# An antibody Fv against an ArsR/SmtB family regulator

The target was a metalloregulator of the ArsR/SmtB family of transcription factors, from Actinomycetota. The site spanned strands, loops and neighbouring helices, and it mixed acidic and basic side chains with a small nonpolar patch.

Target sequence: MPENVERRPRRVGARSAPALAAEGRPQIHRVKAEFFRAIGHPVRVRILELLRDGERSVGDLQAALTIDSSGTSQHLGALRKQGLLESRREGTSVYYRVKDPRTFQLLEVARQILTGHFEDHQAILGELSRTEPSSPRGKDGK

Starting heavy and light variable domains: VH: QVQLQESGPGLVKPSQTLSLTCSFSGFSLSTSGVVVGWIRQPSGKGLEWLAHIINLDNKDYNPSLKSRLTISKDTSKNQVSLKITSVTAADTAVYFCAHLRHWPYSFQYWGQGTLVTVSS VL: DIQMTQSTSSLSASVGDRVTITCRASQSIDYDLNWYQQKPGKAVKLLIYYALLLRSGVPSRFSGSGSGTDYTLTISSLQQEDFATYFCQQGYDPPLTFGQGTKLEIK

Folding the sequences together gives this model.
Amino acid sequence: MPENVERRPRRVGARSAPALAAEGRPQIHRVKAEFFRAIGHPVRVRILELLRDGERSVGDLQAALTIDSSGTSQHLGALRKQGLLESRREGTSVYYRVKDPRTFQLLEVARQILTGHFEDHQAILGELSRTEPSSPRGKDGK
Amino acid sequence: QVQLQESGPGLVKPSQTLSLTCSFSGFSLSTSGVVVGWIRQPSGKGLEWLAHIINLDNKDYNPSLKSRLTISKDTSKNQVSLKITSVTAADTAVYFCAHLRHWPYSFQYWGQGTLVTVSS
Amino acid sequence: DIQMTQSTSSLSASVGDRVTITCRASQSIDYDLNWYQQKPGKAVKLLIYYALLLRSGVPSRFSGSGSGTDYTLTISSLQQEDFATYFCQQGYDPPLTFGQGTKLEIK
Repeated sequence: MPENVERRPRRVGARSAPALAAEGRPQIHRVKAEFFRAIGHPVRVRILELLRDGERSVGDLQAALTIDSSGTSQHLGALRKQGLLESRREGTSVYYRVKDPRTFQLLEVARQILTGHFEDHQAILGELSRTEPSSPRGKDGK
Repeated sequence: QVQLQESGPGLVKPSQTLSLTCSFSGFSLSTSGVVVGWIRQPSGKGLEWLAHIINLDNKDYNPSLKSRLTISKDTSKNQVSLKITSVTAADTAVYFCAHLRHWPYSFQYWGQGTLVTVSS
Repeated sequence: DIQMTQSTSSLSASVGDRVTITCRASQSIDYDLNWYQQKPGKAVKLLIYYALLLRSGVPSRFSGSGSGTDYTLTISSLQQEDFATYFCQQGYDPPLTFGQGTKLEIK
């Protein structure tokens, strides 16, 4: 059997929901909180955005994020641990993809909420700028 | 922008080999996750996937046709070729090439198709 | 091999109608389903990928839904240019397979 046969991509990191199947449903808000904590980082949001159009290798993600490989691996690991990503190996490359496309619907709803917030803010700032300037308080990790 | 164009013989006699070429621009096959494939459609019928190629070692063929199909690429020319041996009238169809991602396997850009008729 | 079934081969509708086209896979395909539009003499267009995601440039009246084995394409308010044939296609496991198509005709 010398011919190369196409190999189906392996799904790695698939998670069952045994923690949600039991009578212990009082933990649902904790599970949701950990899920949102995994998303709640600018780099991890950007990783999810980069993966919208399909899988990418770790190298491609590193280049797009302009961060080092240990930082990239930590963020990918955090997302995979919460079941947001799957990975597969091909030769020396590791590829990641979003496990459930509803992740992108969540990000779109978040964008819509934020867009409405910015529009309200600009209306308020327009009213305020006719009387006196305001000083916004931004705390970005630079 | 991504563009694909098929070229083929138009008419082929039974038992001969049908050769098709897909020329494309806006992408390279050396880019990770980029795939080019071939799909055909007999008149008034559905779409049938034939083959796709990811890189030199990753090719996939429709098992029902595998013994007659060969897909190959020329990265320097941005071309992908498909050969179908021992054609019959059942191979008469419009042949499309398309660009797709490895996963999810979605055909994002299609050529306009080229009609191939197998007739004596 | 994964069989894709579009149970309705032809559907008549009027401009402004809400239209639903269904697709069933012979096994769970975990959202690896795409929807295409084909018009005579034209290149095939991808509308929806990964079951739920609207391709950039596709009008928002198109949407996809479903999971597991059952998937749906919806056109919320049919336009004149939407009369075409619609195909589903699974990308879960080769051989890649298409539904037979649903032809959407003017009533």

All structures and changes in binding described here came from computation, not from measurement. Residues are numbered sequentially along each chain, without an antibody numbering scheme.

In the starting model, heavy CDR-H3 lay against target Asp53, Glu55, Arg88 and Arg97, while the other heavy loops reached target Glu90 and Tyr95. The light chain covered target Pro101, Arg102 and Phe104 and also met target Arg52 and Asp53. Each step was made from, and compared with, the parent sequence, meaning the best design up to that point.

Step 1. Heavy W103R, in CDR-H3, was predicted to boost binding and was carried forward. Like tryptophan, arginine packed against target Glu55 and Arg97 and shared a backbone hydrogen bond with Glu55, although it brought positive charge close to Arg97. The pose shifted: light Asp32 gained a salt bridge to target Arg97, heavy Arg101 bonded to the target Glu55 backbone, and heavy Ser32 switched its hydrogen bond from target Tyr95 to Asp60. The benefit may have come from this wider rearrangement.

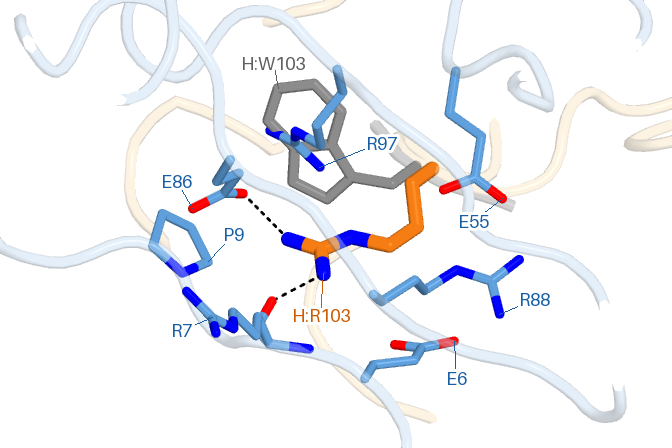
Heavy W103R near target Glu55, Arg88 and Arg97, with the old side chain gray, the new one orange and target residues blue. Here and below, any dashes link polar atoms that lie close in one sampled model; the description keeps to bonds found in a majority of the models.

Step 2. Heavy S32D/light L53I, in CDR-H1 and CDR-L2, was predicted to diminish binding, so the parent sequence stood. Serine had hydrogen-bonded to target Ser57 and Asp60 and rested against Tyr95, whereas aspartate only bonded to Tyr95. Isoleucine stayed on target Phe104 but exchanged Arg52 for Pro101. Repulsion between the new aspartate and target Asp60 was a plausible cause, but neither edit was tested alone.

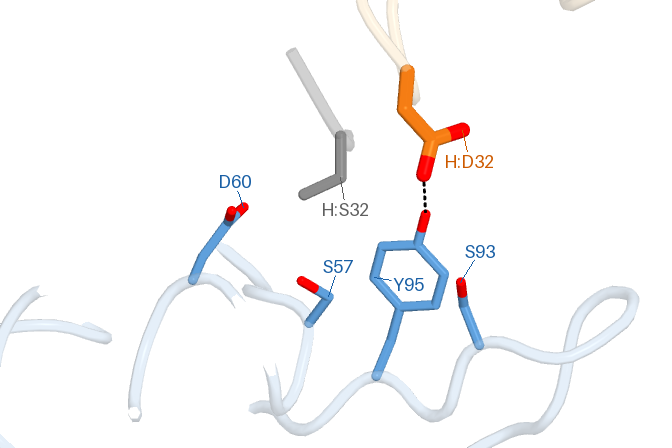
Heavy S32D with target Ser57, Asp60 and Tyr95.

Step 3. Heavy R103F was predicted to diminish binding sharply and was dropped. Arginine had lain against target Glu55 and Arg97, but the phenylalanine variant could not be placed reliably, leaving no new contacts to inspect. Phenylalanine may have lacked the reach or the hydrogen-bond donor that both arginine and tryptophan offered this charged surface.

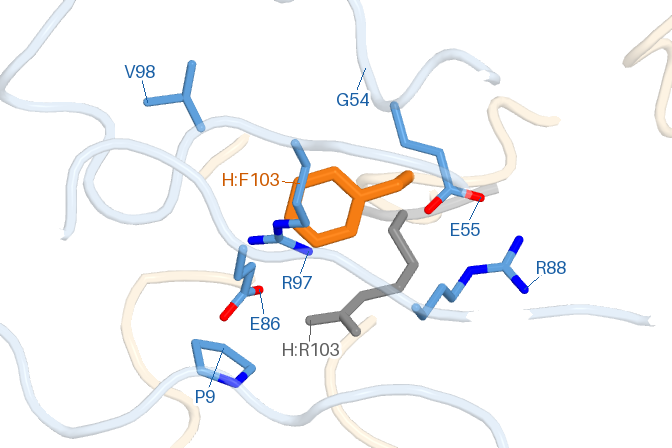
Heavy R103F laid onto the parent's pose, near target Glu55, Glu86 and Arg97.

Step 4. With heavy N58D, in CDR-H2, predicted binding hardly changed, and the edit was not kept. A hydrogen bond to target Glu90 gave way to a close approach of negative charges, and the pose shifted. That movement may have absorbed the cost of an unfavorable pairing.

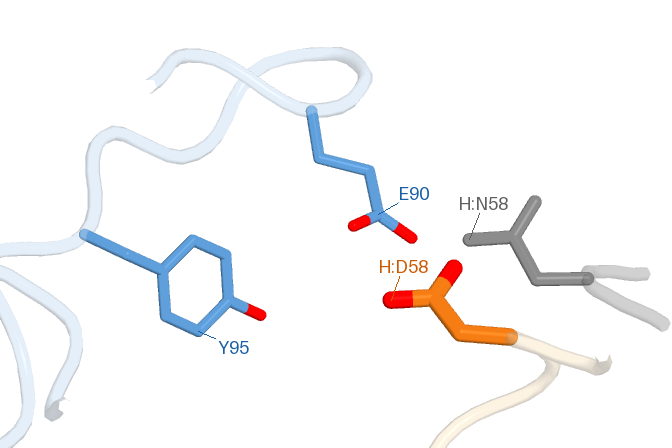
Heavy N58D beside target Glu90 and Tyr95.

Step 5. The pair heavy G33V/R103H was predicted to diminish binding greatly and was set aside. Gly33, in CDR-H1, had only grazed target Tyr95, while Arg103 had packed against target Glu55 and Arg97. No dependable pose emerged for the variant. Histidine's shorter reach would fit the phenylalanine result, but crowding by valine could also have contributed.

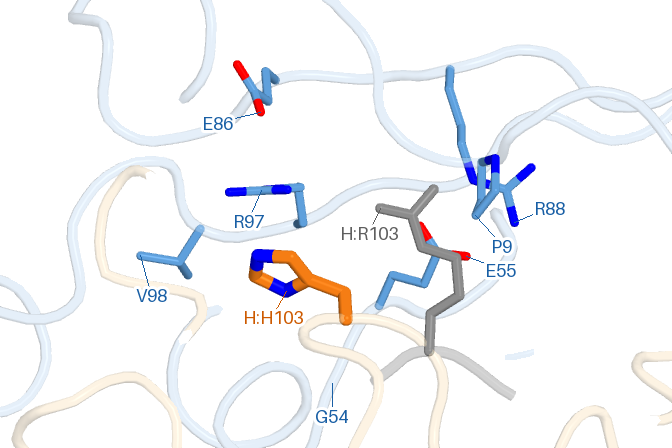
Heavy R103H with target Glu55, Glu86, Arg88 and Arg97.

Step 6. Heavy G33N/light Y31W left predicted binding about level, and the parent sequence remained. Asparagine found no lasting target contact. In CDR-L1, tryptophan lost tyrosine's hydrogen bond to target Arg102 but packed against Asp100 as well as Pro101 in a shifted pose. This suggested that the ring mattered more than the hydroxyl.

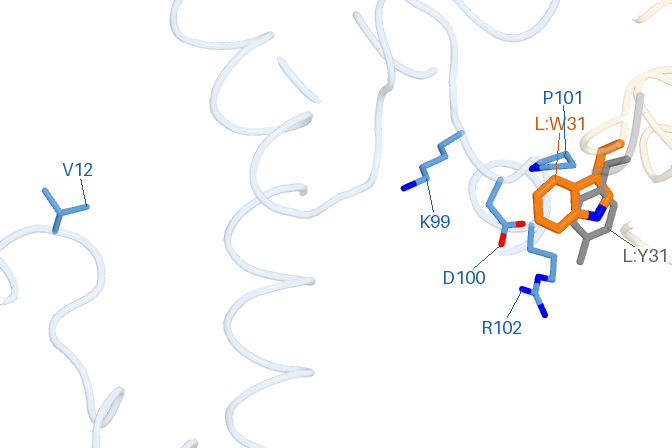
Light Y31W beside target Asp100, Pro101 and Arg102.

Step 7. Heavy H102A, in CDR-H3, made little difference to predicted binding and was not adopted. Histidine's hydrogen bonds to target Glu55 and Arg88 disappeared, while alanine still packed against Glu55. Those bonds apparently added little, as can happen when polar groups must give up water to pair with each other.

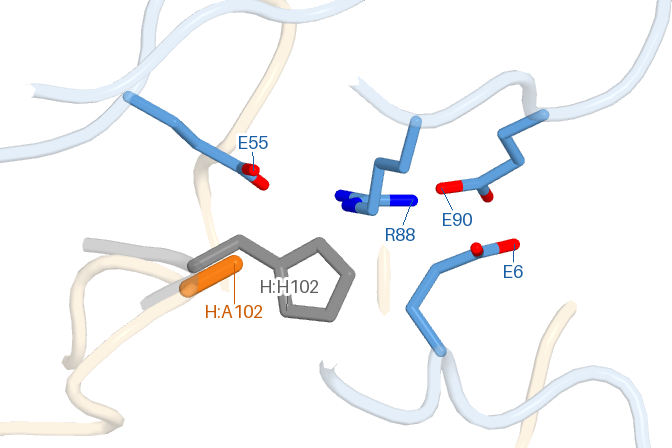
Heavy H102A near target Glu55, Arg88 and Glu90.

Step 8. Light Y31L was predicted to diminish binding severely and was discarded. Tyrosine had rested on target Pro101 and bonded to Arg102, whereas the leucine variant had no trustworthy pose. Aromatic faces stack well on proline rings, and a branched aliphatic side chain may have been a poor substitute.

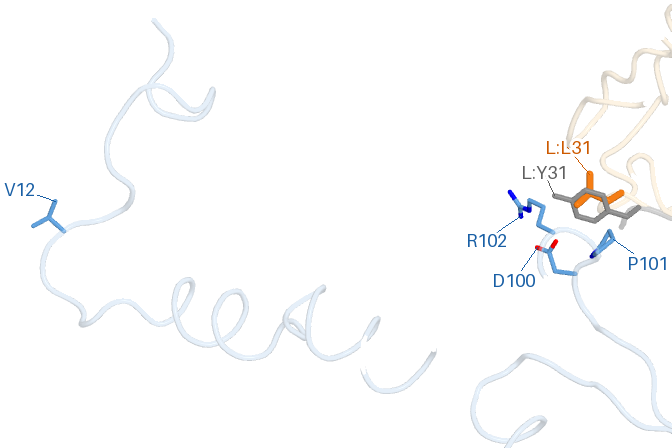
Light Y31L with target Asp100, Pro101 and Arg102.

Step 9. For light Y31F/D93S, predicted binding was essentially unchanged, and neither edit was kept. Phenylalanine packed against target Asp100 and Pro101 without the hydrogen bond to Arg102. Light position 93, in CDR-L3, had no stable target contact in either parent or variant. The result again pointed to the aromatic ring as the useful feature of light Tyr31.

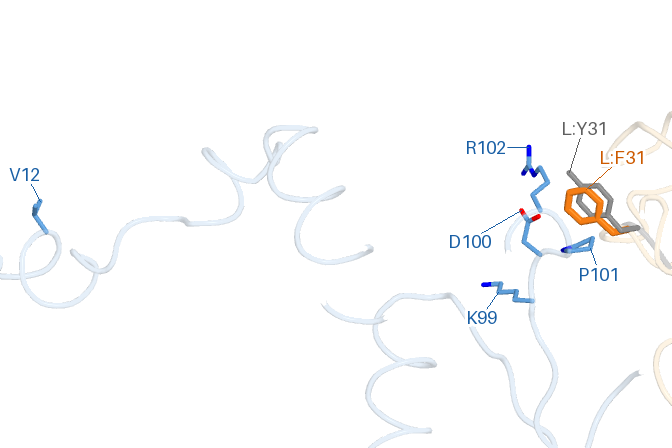
Light Y31F near target Asp100, Pro101 and Arg102.

Step 10. Light L52Q, in CDR-L2, was predicted to diminish binding strongly, so leucine stayed. It had packed against target Pro101, and the glutamine variant could not be positioned with confidence. A polar amide was probably costly to bury against that nonpolar ring.

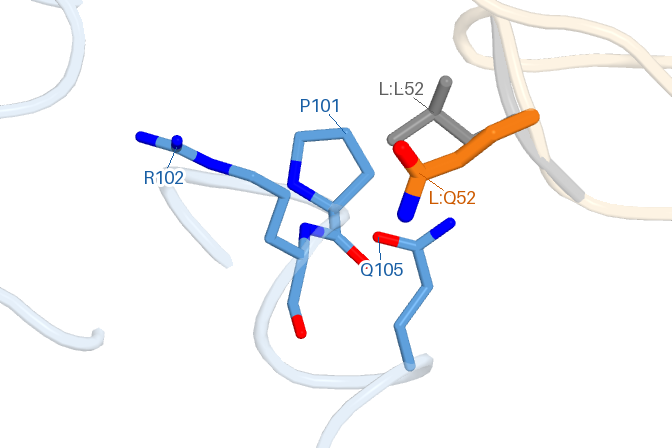
Light L52Q laid onto the parent's pose, with target Pro101, Arg102 and Gln105.

Step 11. Light Y31A was predicted to diminish binding by a wide margin and was rejected. The model gave no reliable pose, but a methyl group could hardly have covered target Pro101 as tyrosine had. Among the residues tried here, only the aromatic ones preserved predicted binding.

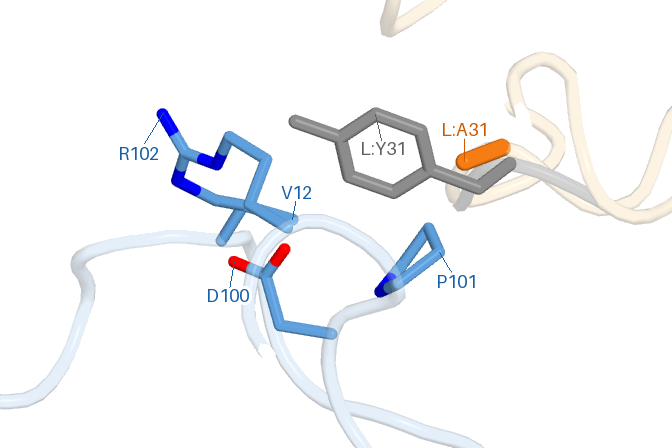
Light Y31A laid onto the parent's pose, near target Pro101 and Arg102.

Step 12. Heavy H102R was predicted to boost binding and joined W103R in the parent sequence. Histidine had hydrogen-bonded to target Glu55 and Arg88. Arginine kept the packing against Glu55, took over the backbone hydrogen bond to it from heavy Arg103, and formed salt bridges with target Glu55 and Glu90. Since alanine had been neutral here, the gain probably came from a long cation reaching these acids, despite the like charge of target Arg88 nearby.

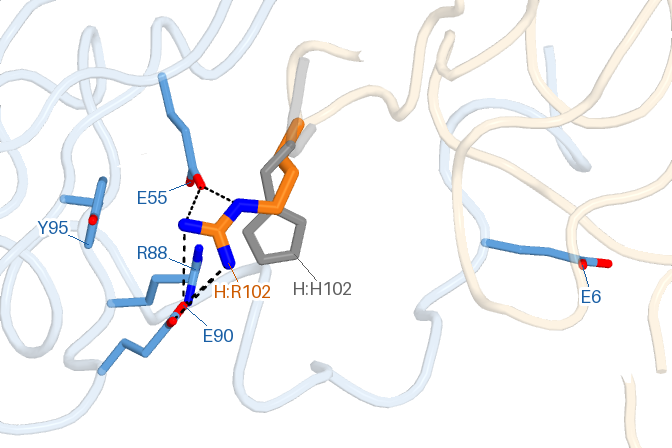
Heavy H102R among target Glu55, Arg88 and Glu90.

Step 13. The framework edit light Y49E was predicted to diminish binding steeply and went no further. Tyrosine had hydrogen-bonded to target Arg52 and Asp53 and packed against Asp53. With no credible pose for the variant, the reason was uncertain, but glutamate may have been repelled by that aspartate.

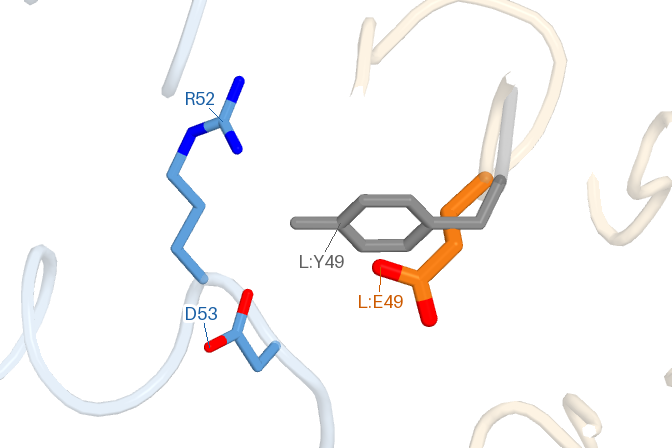
Light Y49E laid onto the parent's pose, beside target Arg52 and Asp53.

Step 14. Light L52W was predicted to diminish binding greatly, and leucine was retained. In this parent sequence it touched target Pro101, Arg102 and Gln105, whereas the tryptophan variant's placement was unresolved. Taken with the glutamine result, this suggested a need for both nonpolar character and moderate size.

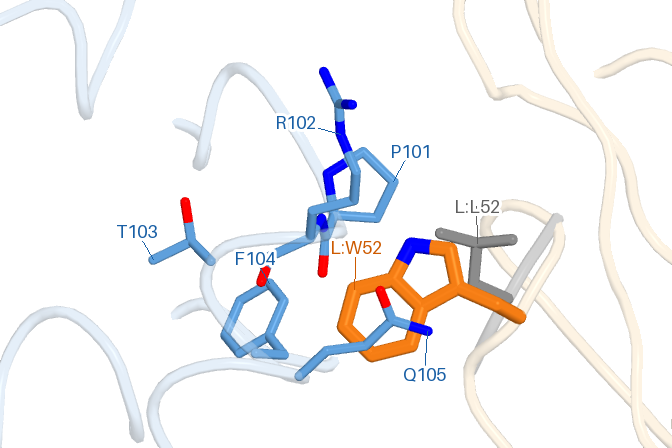
Light L52W laid onto the parent's pose, near target Pro101, Arg102 and Gln105.

Step 15. Light L53E was predicted to diminish binding drastically and was not carried on. Leucine had nestled against target Arg52, Pro101 and Phe104, and the variant yielded no convincing pose. Putting a charge against proline and phenylalanine probably cost more than any attraction to the arginine could repay.

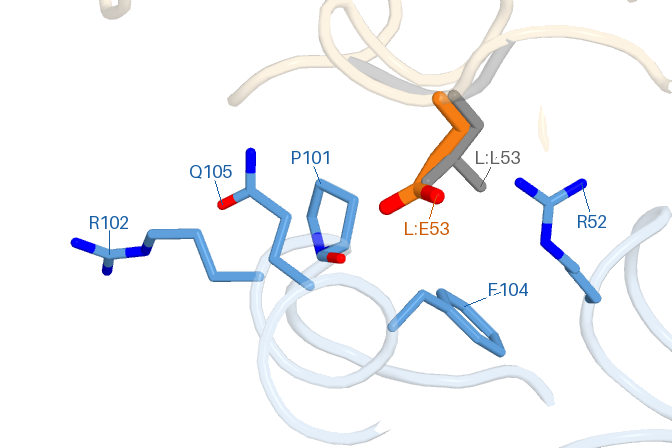
Light L53E laid onto the parent's pose, with target Arg52, Pro101 and Phe104.

Step 16. After light Y49K, predicted binding held steady, and the parent sequence kept its tyrosine. Lysine lost the hydrogen bonds to target Arg52 but still packed against Asp53 and formed a salt bridge with it, apparently an even trade. The contrast with glutamate suggested that target Asp53 governed which charge this position accepted.

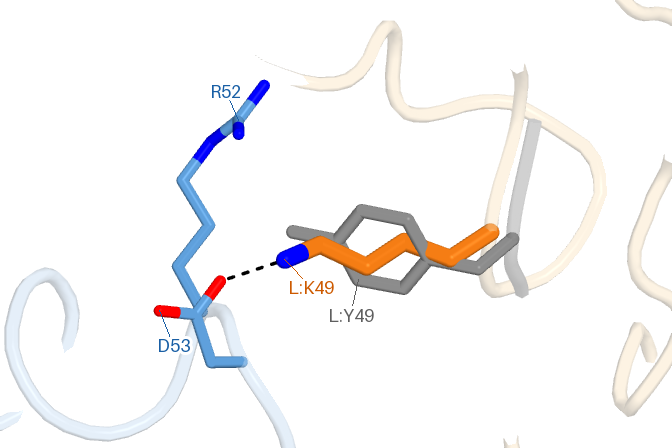
Light Y49K beside target Arg52 and Asp53.

Step 17. Heavy V35G/light D30G, in CDR-H1 and CDR-L1, was predicted to boost binding, and both edits were kept. Neither position held a persistent target contact before or after, so direct contacts did not explain the gain. Nearby, heavy Ser32 picked up a hydrogen bond to target Ser57 and packing against Tyr95. Glycine may have let the loops settle differently, but neither edit could be credited separately.

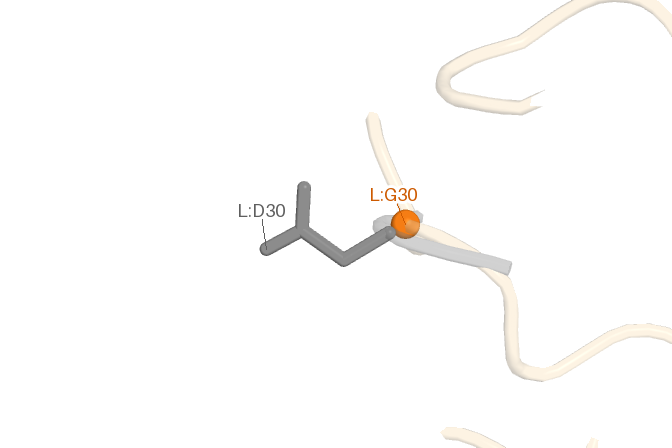
Light D30G, with no target residue close enough to be drawn.

The best design overall carried heavy V35G/H102R/W103R and light D30G. Together, these edits were predicted to boost binding greatly over the start, although the modelled interface was only moderately certain.

Final sequences: VH: QVQLQESGPGLVKPSQTLSLTCSFSGFSLSTSGVGVGWIRQPSGKGLEWLAHIINLDNKDYNPSLKSRLTISKDTSKNQVSLKITSVTAADTAVYFCAHLRRRPYSFQYWGQGTLVTVSS VL: DIQMTQSTSSLSASVGDRVTITCRASQSIGYDLNWYQQKPGKAVKLLIYYALLLRSGVPSRFSGSGSGTDYTLTISSLQQEDFATYFCQQGYDPPLTFGQGTKLEIK

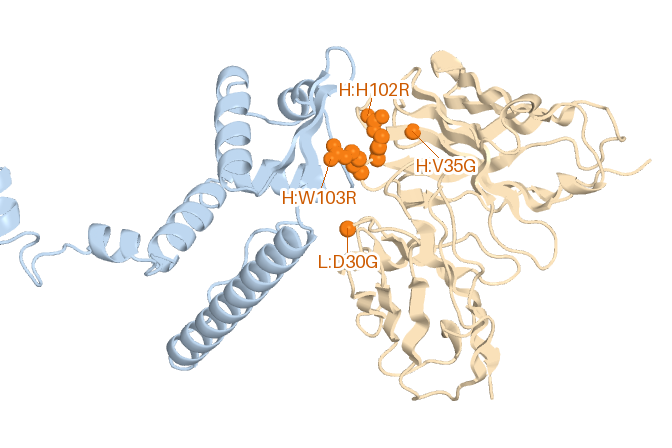
The whole final complex, with the target pale blue, the binder pale orange and side chains that differ from the start as orange spheres.

On the heavy chain, the predictions favored arginine at positions 102 and 103. In the final model, heavy Arg102 formed salt bridges with target Glu55 and Glu90, and heavy Arg103 with target Glu55 and Glu86, even with target arginines close by. Heavy Ser32 supplied a small, neutral hydrogen-bonding partner for target Ser57 and Asp60. Glycines at heavy 35 and light 30 were favored as a pair, without steady target contacts of their own.

On the light chain, the predictions favored an aromatic ring at 31 and leucines at 52 and 53, gathered around target Pro101 and Phe104, with tyrosine or lysine at 49 facing target Asp53. They argued against leucine or alanine at light 31, a polar or very bulky residue at light 52, glutamate at light 49 or 53, and phenylalanine at heavy 103.